The target was the bacterial small ribosomal subunit protein bS16.

Target sequence: MATVIRLTRVGRKKKPFYRIVVTDSRKRRDGGWIESIGYYNPLNPDFKNINKERLDYWIGVGAKMSDRVKEITK

Starting antibody Fv, numbered sequentially along each chain: VH: EVQLVESGGGLVQPGGSLRLSCAASGYTFSLSYMHWVRQAPGKGLEWVARVDPFDGSTSYNQKFKGRFTLSVDNSKNTAYLQMNSLRAEDTAVYYCAREALFWWGQGTLVTVSS VL: DIQMTQSPSSLSASVGDRVTITCRSSQSIDSGYRYSYLHWYQQKPGKAPKLLIYTTSKLESGVPSRFSGSGSGTDFTLTISSLQPEDFATYFCSQSDGSSVTFGQGTKVEIK

Computed backbone of the complex, before any changes:
Amino acid sequence: MATVIRLTRVGRKKKPFYRIVVTDSRKRRDGGWIESIGYYNPLNPDFKNINKERLDYWIGVGAKMSDRVKEITK
Amino acid sequence: EVQLVESGGGLVQPGGSLRLSCAASGYTFSLSYMHWVRQAPGKGLEWVARVDPFDGSTSYNQKFKGRFTLSVDNSKNTAYLQMNSLRAEDTAVYYCAREALFWWGQGTLVTVSS
Amino acid sequence: DIQMTQSPSSLSASVGDRVTITCRSSQSIDSGYRYSYLHWYQQKPGKAPKLLIYTTSKLESGVPSRFSGSGSGTDFTLTISSLQPEDFATYFCSQSDGSSVTFGQGTKVEIK
Repeated sequence: MATVIRLTRVGRKKKPFYRIVVTDSRKRRDGGWIESIGYYNPLNPDFKNINKERLDYWIGVGAKMSDRVKEITK
Repeated sequence: EVQLVESGGGLVQPGGSLRLSCAASGYTFSLSYMHWVRQAPGKGLEWVARVDPFDGSTSYNQKFKGRFTLSVDNSKNTAYLQMNSLRAEDTAVYYCAREALFWWGQGTLVTVSS
Repeated sequence: DIQMTQSPSSLSASVGDRVTITCRSSQSIDSGYRYSYLHWYQQKPGKAPKLLIYTTSKLESGVPSRFSGSGSGTDFTLTISSLQPEDFATYFCSQSDGSSVTFGQGTKVEIK
């Protein structure tokens, strides 16, 4: 079972916001998450908020970032 | 280090009200859900509610609908549980716990008794 | 509306025994429209619960390797391979989707 850090949509169709969440790579789109560690606004890419301590913890225990999250956090 | 400190517990008569506080430190308060969990003496754990401090949104265990209200004050890194119309069965230790429930406070005792 | 049922409610065991506790969910945790995660907690008298195992089988930092978790679907197991004196406690399972939580009723492990 692989742990991943990915985006999950929480906004409306015209106002998309995403939570940055730790989850199982095999869970479907309506699944829950283990932990929410931030937010991302694609309409304003400079507006992102991430809990760096929690990101570092999950990376340290082997979680993989999705391509979108890698791009957001580089 | 993450610290969660509950306060506001005490003795209250049936029908009364009480407001619990959970003061948080050691992380960015607005980015994690905060939960309340209670435990009646000698009994198991019961999830009460959670709040997302980012936008104030809440979810409640339906058992408590209409009687308990969660809120936050982001300027104080504090979550609140307002409990109304208290009953004897609400007697419990109340814990706050950060999202993923990896971190728990020490608990605060609420006793509802005549 | 997922209910978690633990078995047994209590057990007596000796130091060195293998102990197995089960947790059953009313719905499959890893299927359907809603996904949830299964966690295990230890609670000693007068203390807050402490996380032991997250996402079915992952040991939390500092948890001894004699603890293990397994299961899928609706049936989950916590195993203590060789019970130690400090393991006499009450154990809870939970399901969580990150937003809401349901606990099992607990299993008290007592010294024989």

Every structure and binding effect described here was predicted by computation, not measured.

The first design added heavy-chain Phe102Gln and light-chain Asp97Met to the starting antibody, which served as the template until something outranked it. It ranked far worse. Phe102 had rested on target Trp58, while Asp97 only grazed target Gly32 and Trp33. Trading an aromatic ring for a polar amide may have been costly, but the variant could not be placed reliably on the target.

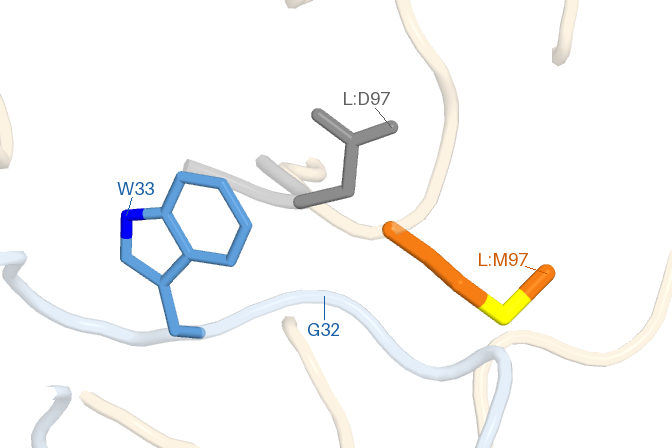
Light-chain Asp97Met is overlaid on the earlier pose near Gly32 and Trp33, with the old side chain gray, the new one orange and target residues blue. The close-ups each come from a single predicted structure, whose polar contacts are dashed; a bond that most other predictions lack is treated as absent in the text.

Heavy-chain Leu31Ile produced a large predicted loss. Leu31, in CDR-H1, had packed against target Gly38, Tyr39, Asn49 and Asn51. Isoleucine is similarly hydrophobic but branches closer to the backbone, which may have fitted poorly in this template. No dependable binding geometry emerged to check that.

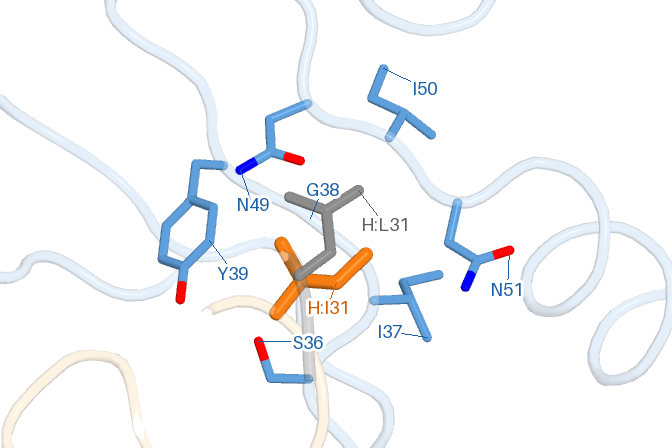
Heavy-chain Leu31Ile is shown with target Gly38, Tyr39, Asn49 and Asn51.

Light-chain Tyr35Trp with light-chain Asp97Ser was strongly disfavored by the calculation. Tyr35, in CDR-L1, had lain against target Lys27 and Arg28, whose long side chains suit an aromatic neighbor. Tryptophan kept the aromatic character but added bulk. The complex was too uncertain to show which mutation mattered.

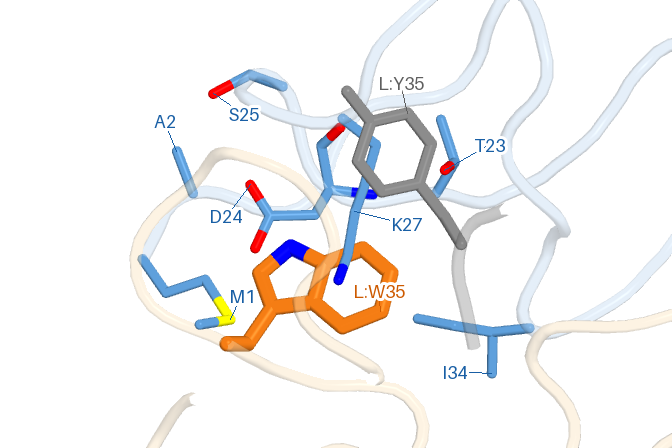
Light-chain Tyr35Trp is laid onto the earlier pose near target Asp24, Lys27 and Ile34.

With light-chain Tyr33Gly, the modelled interaction got much weaker. The tyrosine had only brushed target Arg29, so its contacts did not explain the loss, and the variant's placement was unresolved. Glycine may have loosened CDR-L1.

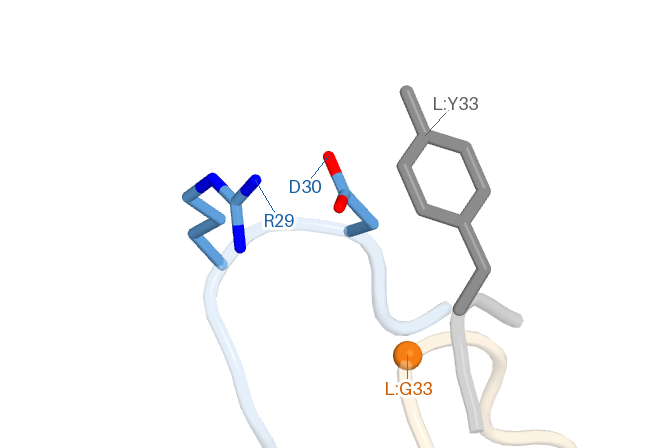
Light-chain Tyr33Gly is superimposed on the earlier pose beside target Arg29 and Asp30.

Heavy-chain Tyr33Asp plus light-chain Ile29Glu ranked worse. Tyr33 had packed on target Arg19 and Trp33, whereas Ile29 had marginal contact with target Lys27. Both mutations put acids near basic residues, but no trustworthy pose resulted. The added charge may not have made up for the lost nonpolar surface.

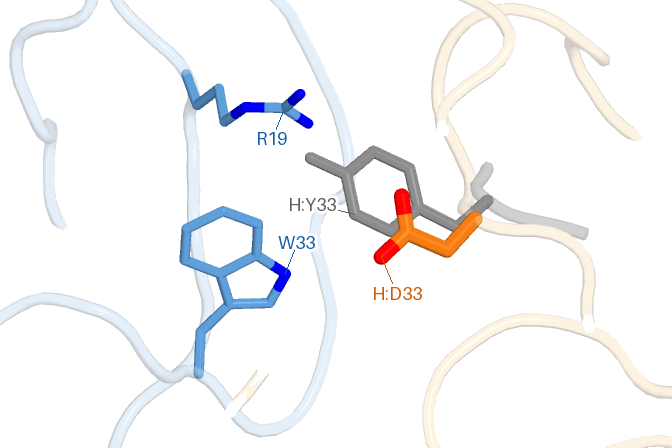
Heavy-chain Tyr33Asp appears with target Arg19 and Trp33.

Heavy-chain Ser32Gly and light-chain Tyr35Arg together gave a predicted loss. Ser32 had scarcely reached target Ser36. Arginine in place of Tyr35 could have been repelled by target Lys27 and Arg28, though the new contacts could not be established.

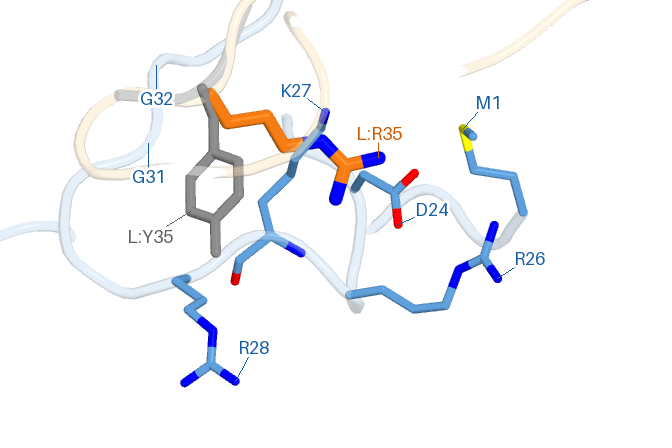
Light-chain Tyr35Arg is overlaid on the earlier pose near target Arg26, Lys27 and Arg28.

The design with heavy-chain Arg98Ser was expected to be a much weaker binder. Arg98, in CDR-H3, had formed a salt bridge with target Glu35 while sitting near the like charge of target Arg54. The variant had no reliable pose, but the result suggested that the bridge was worth more than any relief from repulsion.

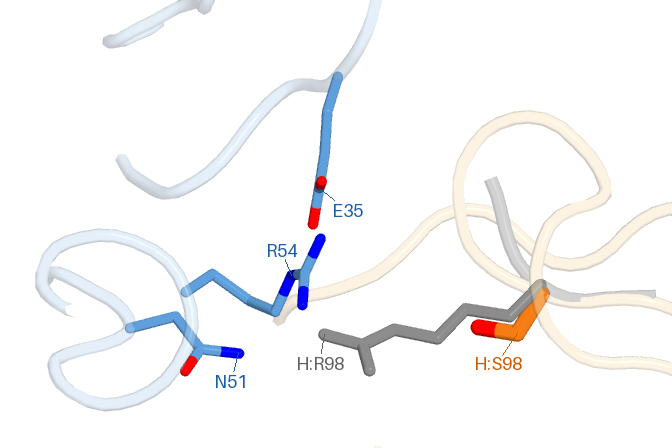
Heavy-chain Arg98Ser is laid onto the earlier pose with target Glu35, Asn51 and Arg54.

Heavy-chain Tyr27Gly with heavy-chain Leu31Lys ranked far below the template. Tyr27 had only skimmed target Asn51, while Leu31 had packed on the uncharged patch around target Gly38 and Tyr39. A charge there or a floppier loop could each have hurt, and the modelled complex was too doubtful to tell.

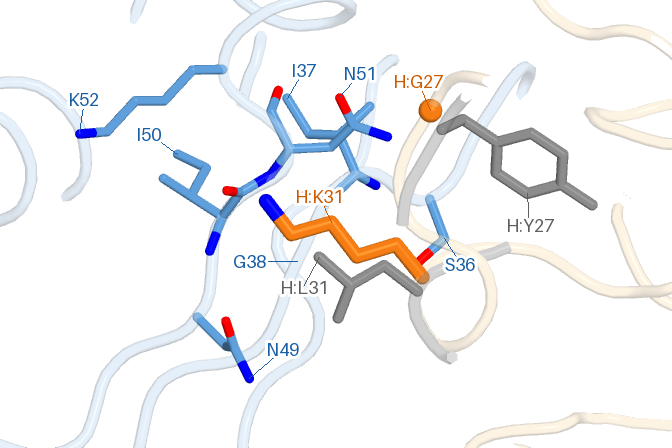
Heavy-chain Leu31Lys and Tyr27Gly are superimposed on the earlier pose near target Gly38, Asn49 and Asn51.

Combining heavy-chain Phe102Leu and light-chain Tyr35Asn brought a large predicted loss. This removed two rings, one from target Trp58 and one from target Lys27 and Arg28. The smaller replacements presumably covered less surface, although where they sat remained uncertain.

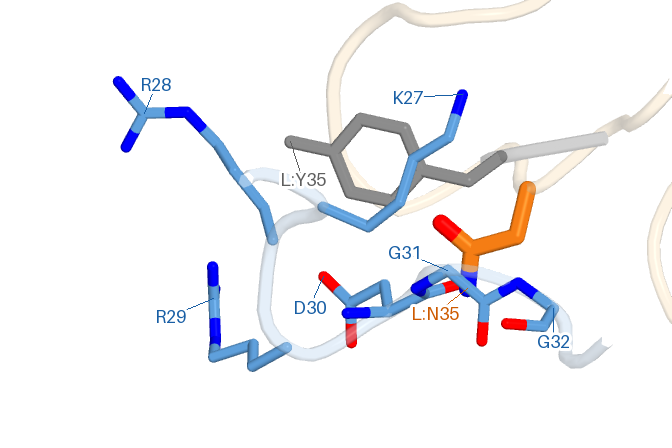
Light-chain Tyr35Asn is overlaid on the earlier pose beside target Lys27 through Gly32.

Heavy-chain Ala100Asn with light-chain Asp97His was heavily disfavored by the calculation. Ala100 had made only glancing contact with target Ile34, as had Asp97 with target Gly32 and Trp33. With no credible pose for the variant, these slight contacts left the loss unexplained.

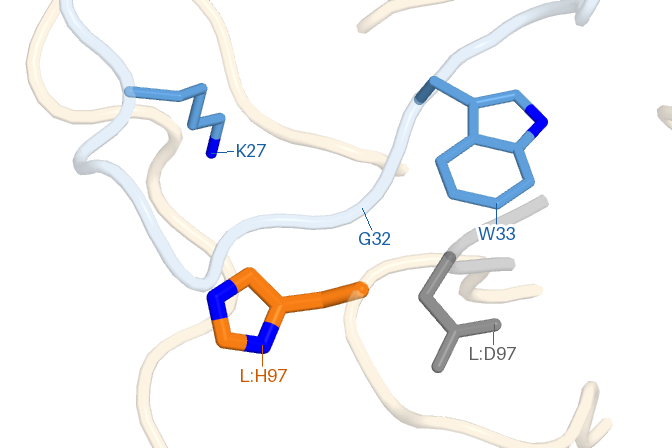
Light-chain Asp97His is laid onto the earlier pose near target Lys27, Gly32 and Trp33.

Heavy-chain Ser30Phe with light-chain Arg34Tyr ranked better and became the template. Neither original residue had held a steady contact, and Tyr34 made none either. Phe30, however, packed on target Phe17 and Tyr39, and its backbone hydrogen-bonded to target Arg19. That aromatic cluster was a plausible source of the gain, though removing a positive charge near a basic target could also have helped.

The surroundings shifted too. Heavy-chain Phe54 left target Tyr39, heavy-chain Trp103 moved from target Arg54 to Glu35, and light-chain Ser61 met target Tyr57.

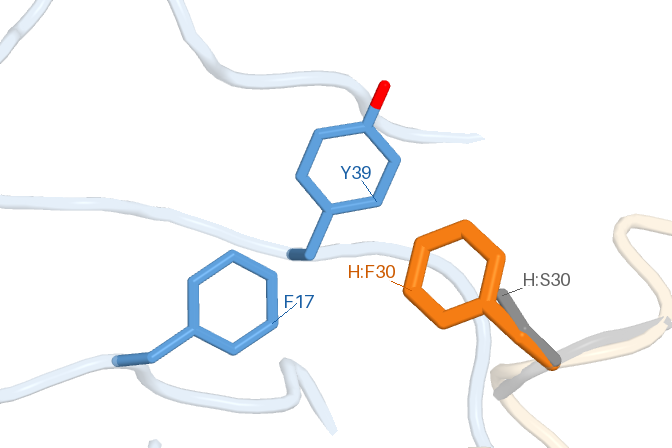
Heavy-chain Ser30Phe is shown with target Phe17 and Tyr39, the old binder laid onto the new pose.

Heavy-chain Ser32Ala left the modelled interaction about the same, and the template was retained. Both residues lay just within reach of target Arg19 and Ser36, so the hydroxyl seemed dispensable. New hydrogen bonds from heavy-chain Glu99 to target Ser36 and from the light-chain Asp30 backbone to target Arg26 brought no net benefit.

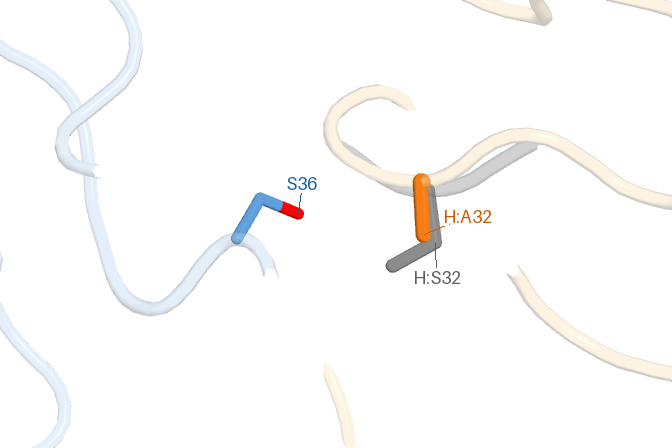
Heavy-chain Ser32Ala appears beside target Ser36.

Heavy-chain Leu31Ile, now made alongside Phe30, gave a predicted gain and was carried forward. In this template, Leu31 had packed on target Gly38 and Tyr39 and made backbone hydrogen bonds to target Arg19 and Ser36. Isoleucine kept all of these and added packing on Arg19 and Ser36. Nearby, heavy-chain Thr28 reached target Tyr39, while Phe30 lost its backbone hydrogen bond.

The same mutation had ranked far worse in the starting antibody, where Leu31 contacted target Asn49 and Asn51. The preferred shape apparently depended on how the loop was seated.

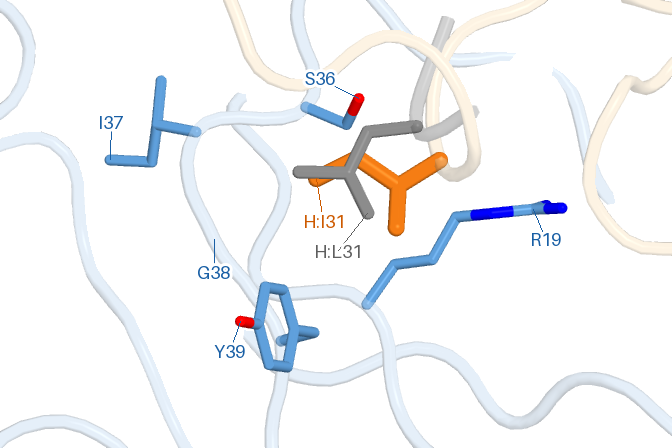
Heavy-chain Leu31Ile is shown against target Arg19 and Ser36 through Tyr39.

Heavy-chain Asp52Gln with heavy-chain Trp103Asn made the modelled interaction far weaker. Asp52, in CDR-H2, had formed a salt bridge with target Arg19, which neutral glutamine could not reproduce. Trp103 had packed on target Glu35. Either loss could have been responsible, and no convincing pose was found.

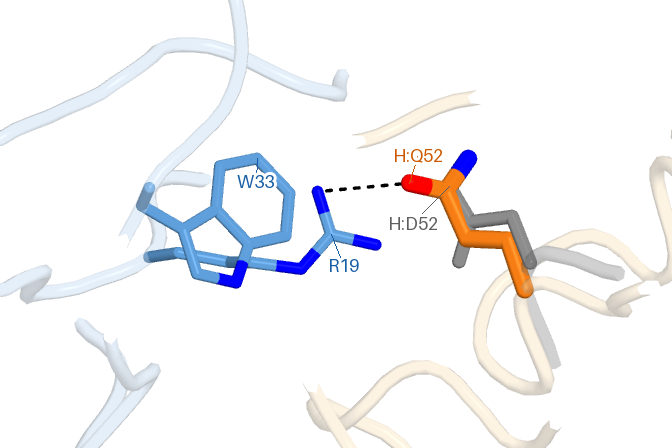
Heavy-chain Asp52Gln appears with target Arg19 and Trp33.

Heavy-chain Thr28Asp ranked far worse. Aspartate preserved threonine's packing on target Tyr39 and added hydrogen bonds to Tyr39 and Asn49. However, heavy-chain Arg98 lost both its salt bridge to target Glu35 and its hydrogen bond to the target Ser36 backbone, and heavy-chain Ile31 traded target Arg19 for Ile37. The local gains seemed to have been outweighed by disruption elsewhere, consistent with the Arg98Ser result.

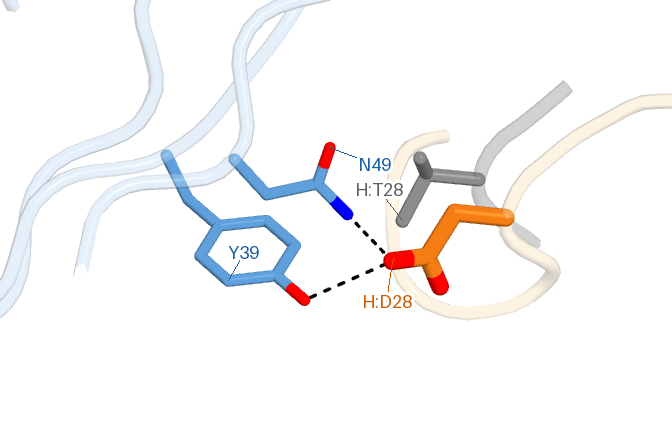
Heavy-chain Thr28Asp is shown beside target Tyr39 and Asn49.

The pair of heavy-chain Ser32His and heavy-chain Tyr33Leu was expected to bind much more weakly. Unlike the serine, His32 packed on target Ser36 and hydrogen-bonded to its backbone, while Leu33 still touched target Trp33, as the tyrosine had. Yet heavy-chain Ile31 lost its packing on target Arg19 and Ser36, and heavy-chain Arg98 lost its bond to the Ser36 backbone. Histidine may have crowded its neighbors, or leucine may have been a poor substitute for the ring. Extra hydrogen bonds elsewhere did not compensate.

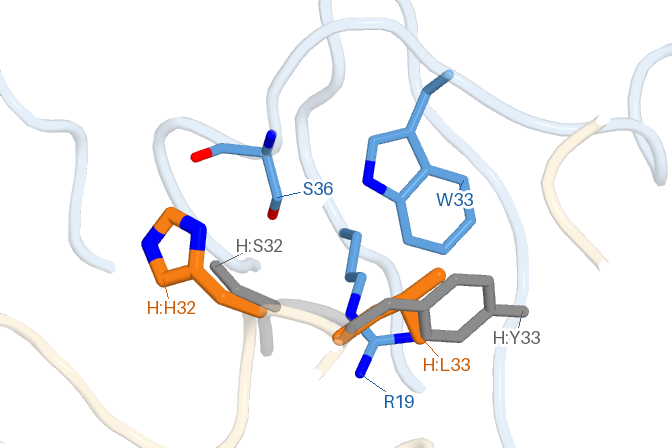
Heavy-chain Tyr33Leu and Ser32His appear with target Arg19, Trp33 and Ser36.

Heavy-chain Thr28Tyr with heavy-chain Glu99Asp was favored by the calculation and became the template. Where threonine had packed only on target Tyr39, tyrosine spread across Ile37, Gly38, Tyr39, Asn49, Ile50 and Asn51, and hydrogen-bonded to Asn49. The shorter Asp99 kept glutamate's hydrogen bonds to target Trp33 and the Ser36 backbone, and packed on Trp33 and Glu35 instead of Glu35 and Ser36.

Heavy-chain Ala100 gained a backbone-to-backbone hydrogen bond with target Ile34, and heavy-chain Trp103 regained target Arg54, though Ile31 lost its packing on Ser36. Broader coverage by Tyr28 and a closer fit of CDR-H3 could both have contributed.

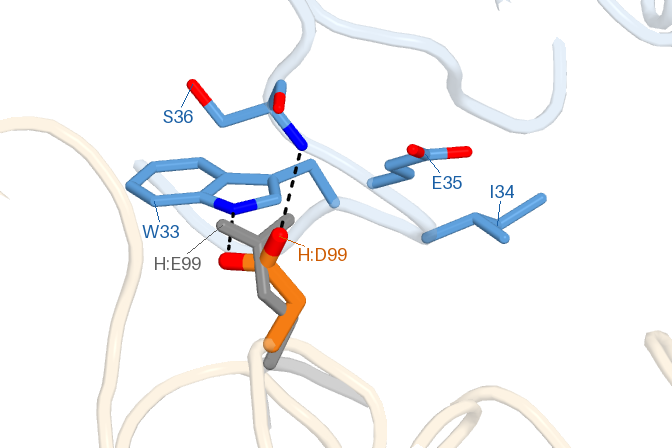
Heavy-chain Glu99Asp is shown with target Trp33, Ile34, Glu35 and Ser36.

Heavy-chain Tyr28Trp with heavy-chain Phe30Gly resulted in a predicted loss. Trp28 gave up tyrosine's broad patch and hydrogen bond, packing instead on target Phe17 and Tyr39. Phe30 had covered those residues and Phe47, whereas Gly30 offered only a backbone hydrogen bond to target Arg19. Heavy-chain Ile31 also slid from target Arg19 and Tyr39 to Ser36 and Ile37. One large ring apparently could not do the work of two.

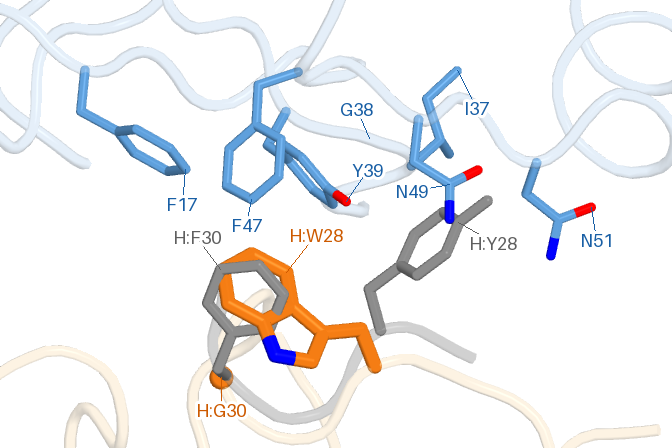
Heavy-chain Tyr28Trp and Phe30Gly appear with target Phe17, Tyr39, Phe47 and Asn49.

The best design overall carried heavy-chain Thr28Tyr, Ser30Phe, Leu31Ile and Glu99Asp, plus light-chain Arg34Tyr. It ranked far better than the starting antibody, and its interface was predicted with confidence.

Final sequence: VH: EVQLVESGGGLVQPGGSLRLSCAASGYYFFISYMHWVRQAPGKGLEWVARVDPFDGSTSYNQKFKGRFTLSVDNSKNTAYLQMNSLRAEDTAVYYCARDALFWWGQGTLVTVSS VL: DIQMTQSPSSLSASVGDRVTITCRSSQSIDSGYYYSYLHWYQQKPGKAPKLLIYTTSKLESGVPSRFSGSGSGTDFTLTISSLQPEDFATYFCSQSDGSSVTFGQGTKVEIK

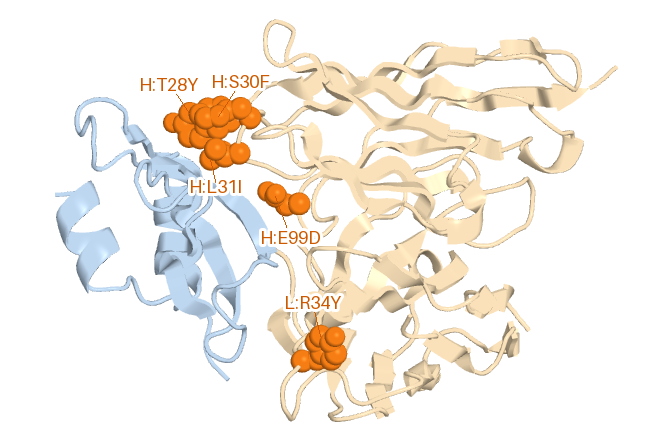
The whole final complex is shown with the target pale blue, the binder pale orange and the side chains that differ from the start as orange spheres.

Taken together, the predictions favored aromatic coverage of the target surface around Tyr39, with heavy-chain Tyr28 reaching toward Asn49 and Phe30 toward Phe17 and Phe47. Isoleucine was preferred at heavy-chain 31 only once the loop had been reseated, and a small residue sufficed at 32. The best design also kept two salt bridges, heavy-chain Arg98 to target Glu35 and heavy-chain Asp52 to target Arg19, with an acid at heavy-chain 99 bonding to target Trp33 and Ser36.

The calculations also favored keeping the rings of heavy-chain Tyr33 on target Trp33, Phe102 on Trp58 and Trp103 on Glu35 and Arg54, and of light-chain Tyr35 on target Lys27, although these were only ever changed in pairs of mutations. Light-chain Tyr33, which ended up against target Arg28, tolerated glycine poorly. Light-chain Tyr37 packed across target Asp24, Lys27, Trp33 and Ile34 but was never varied. The changes to avoid, by these predictions, were replacing contact aromatics with glycine or small polar residues, neutralizing the salt bridges, and adding hydrogen bonds at the expense of established contacts.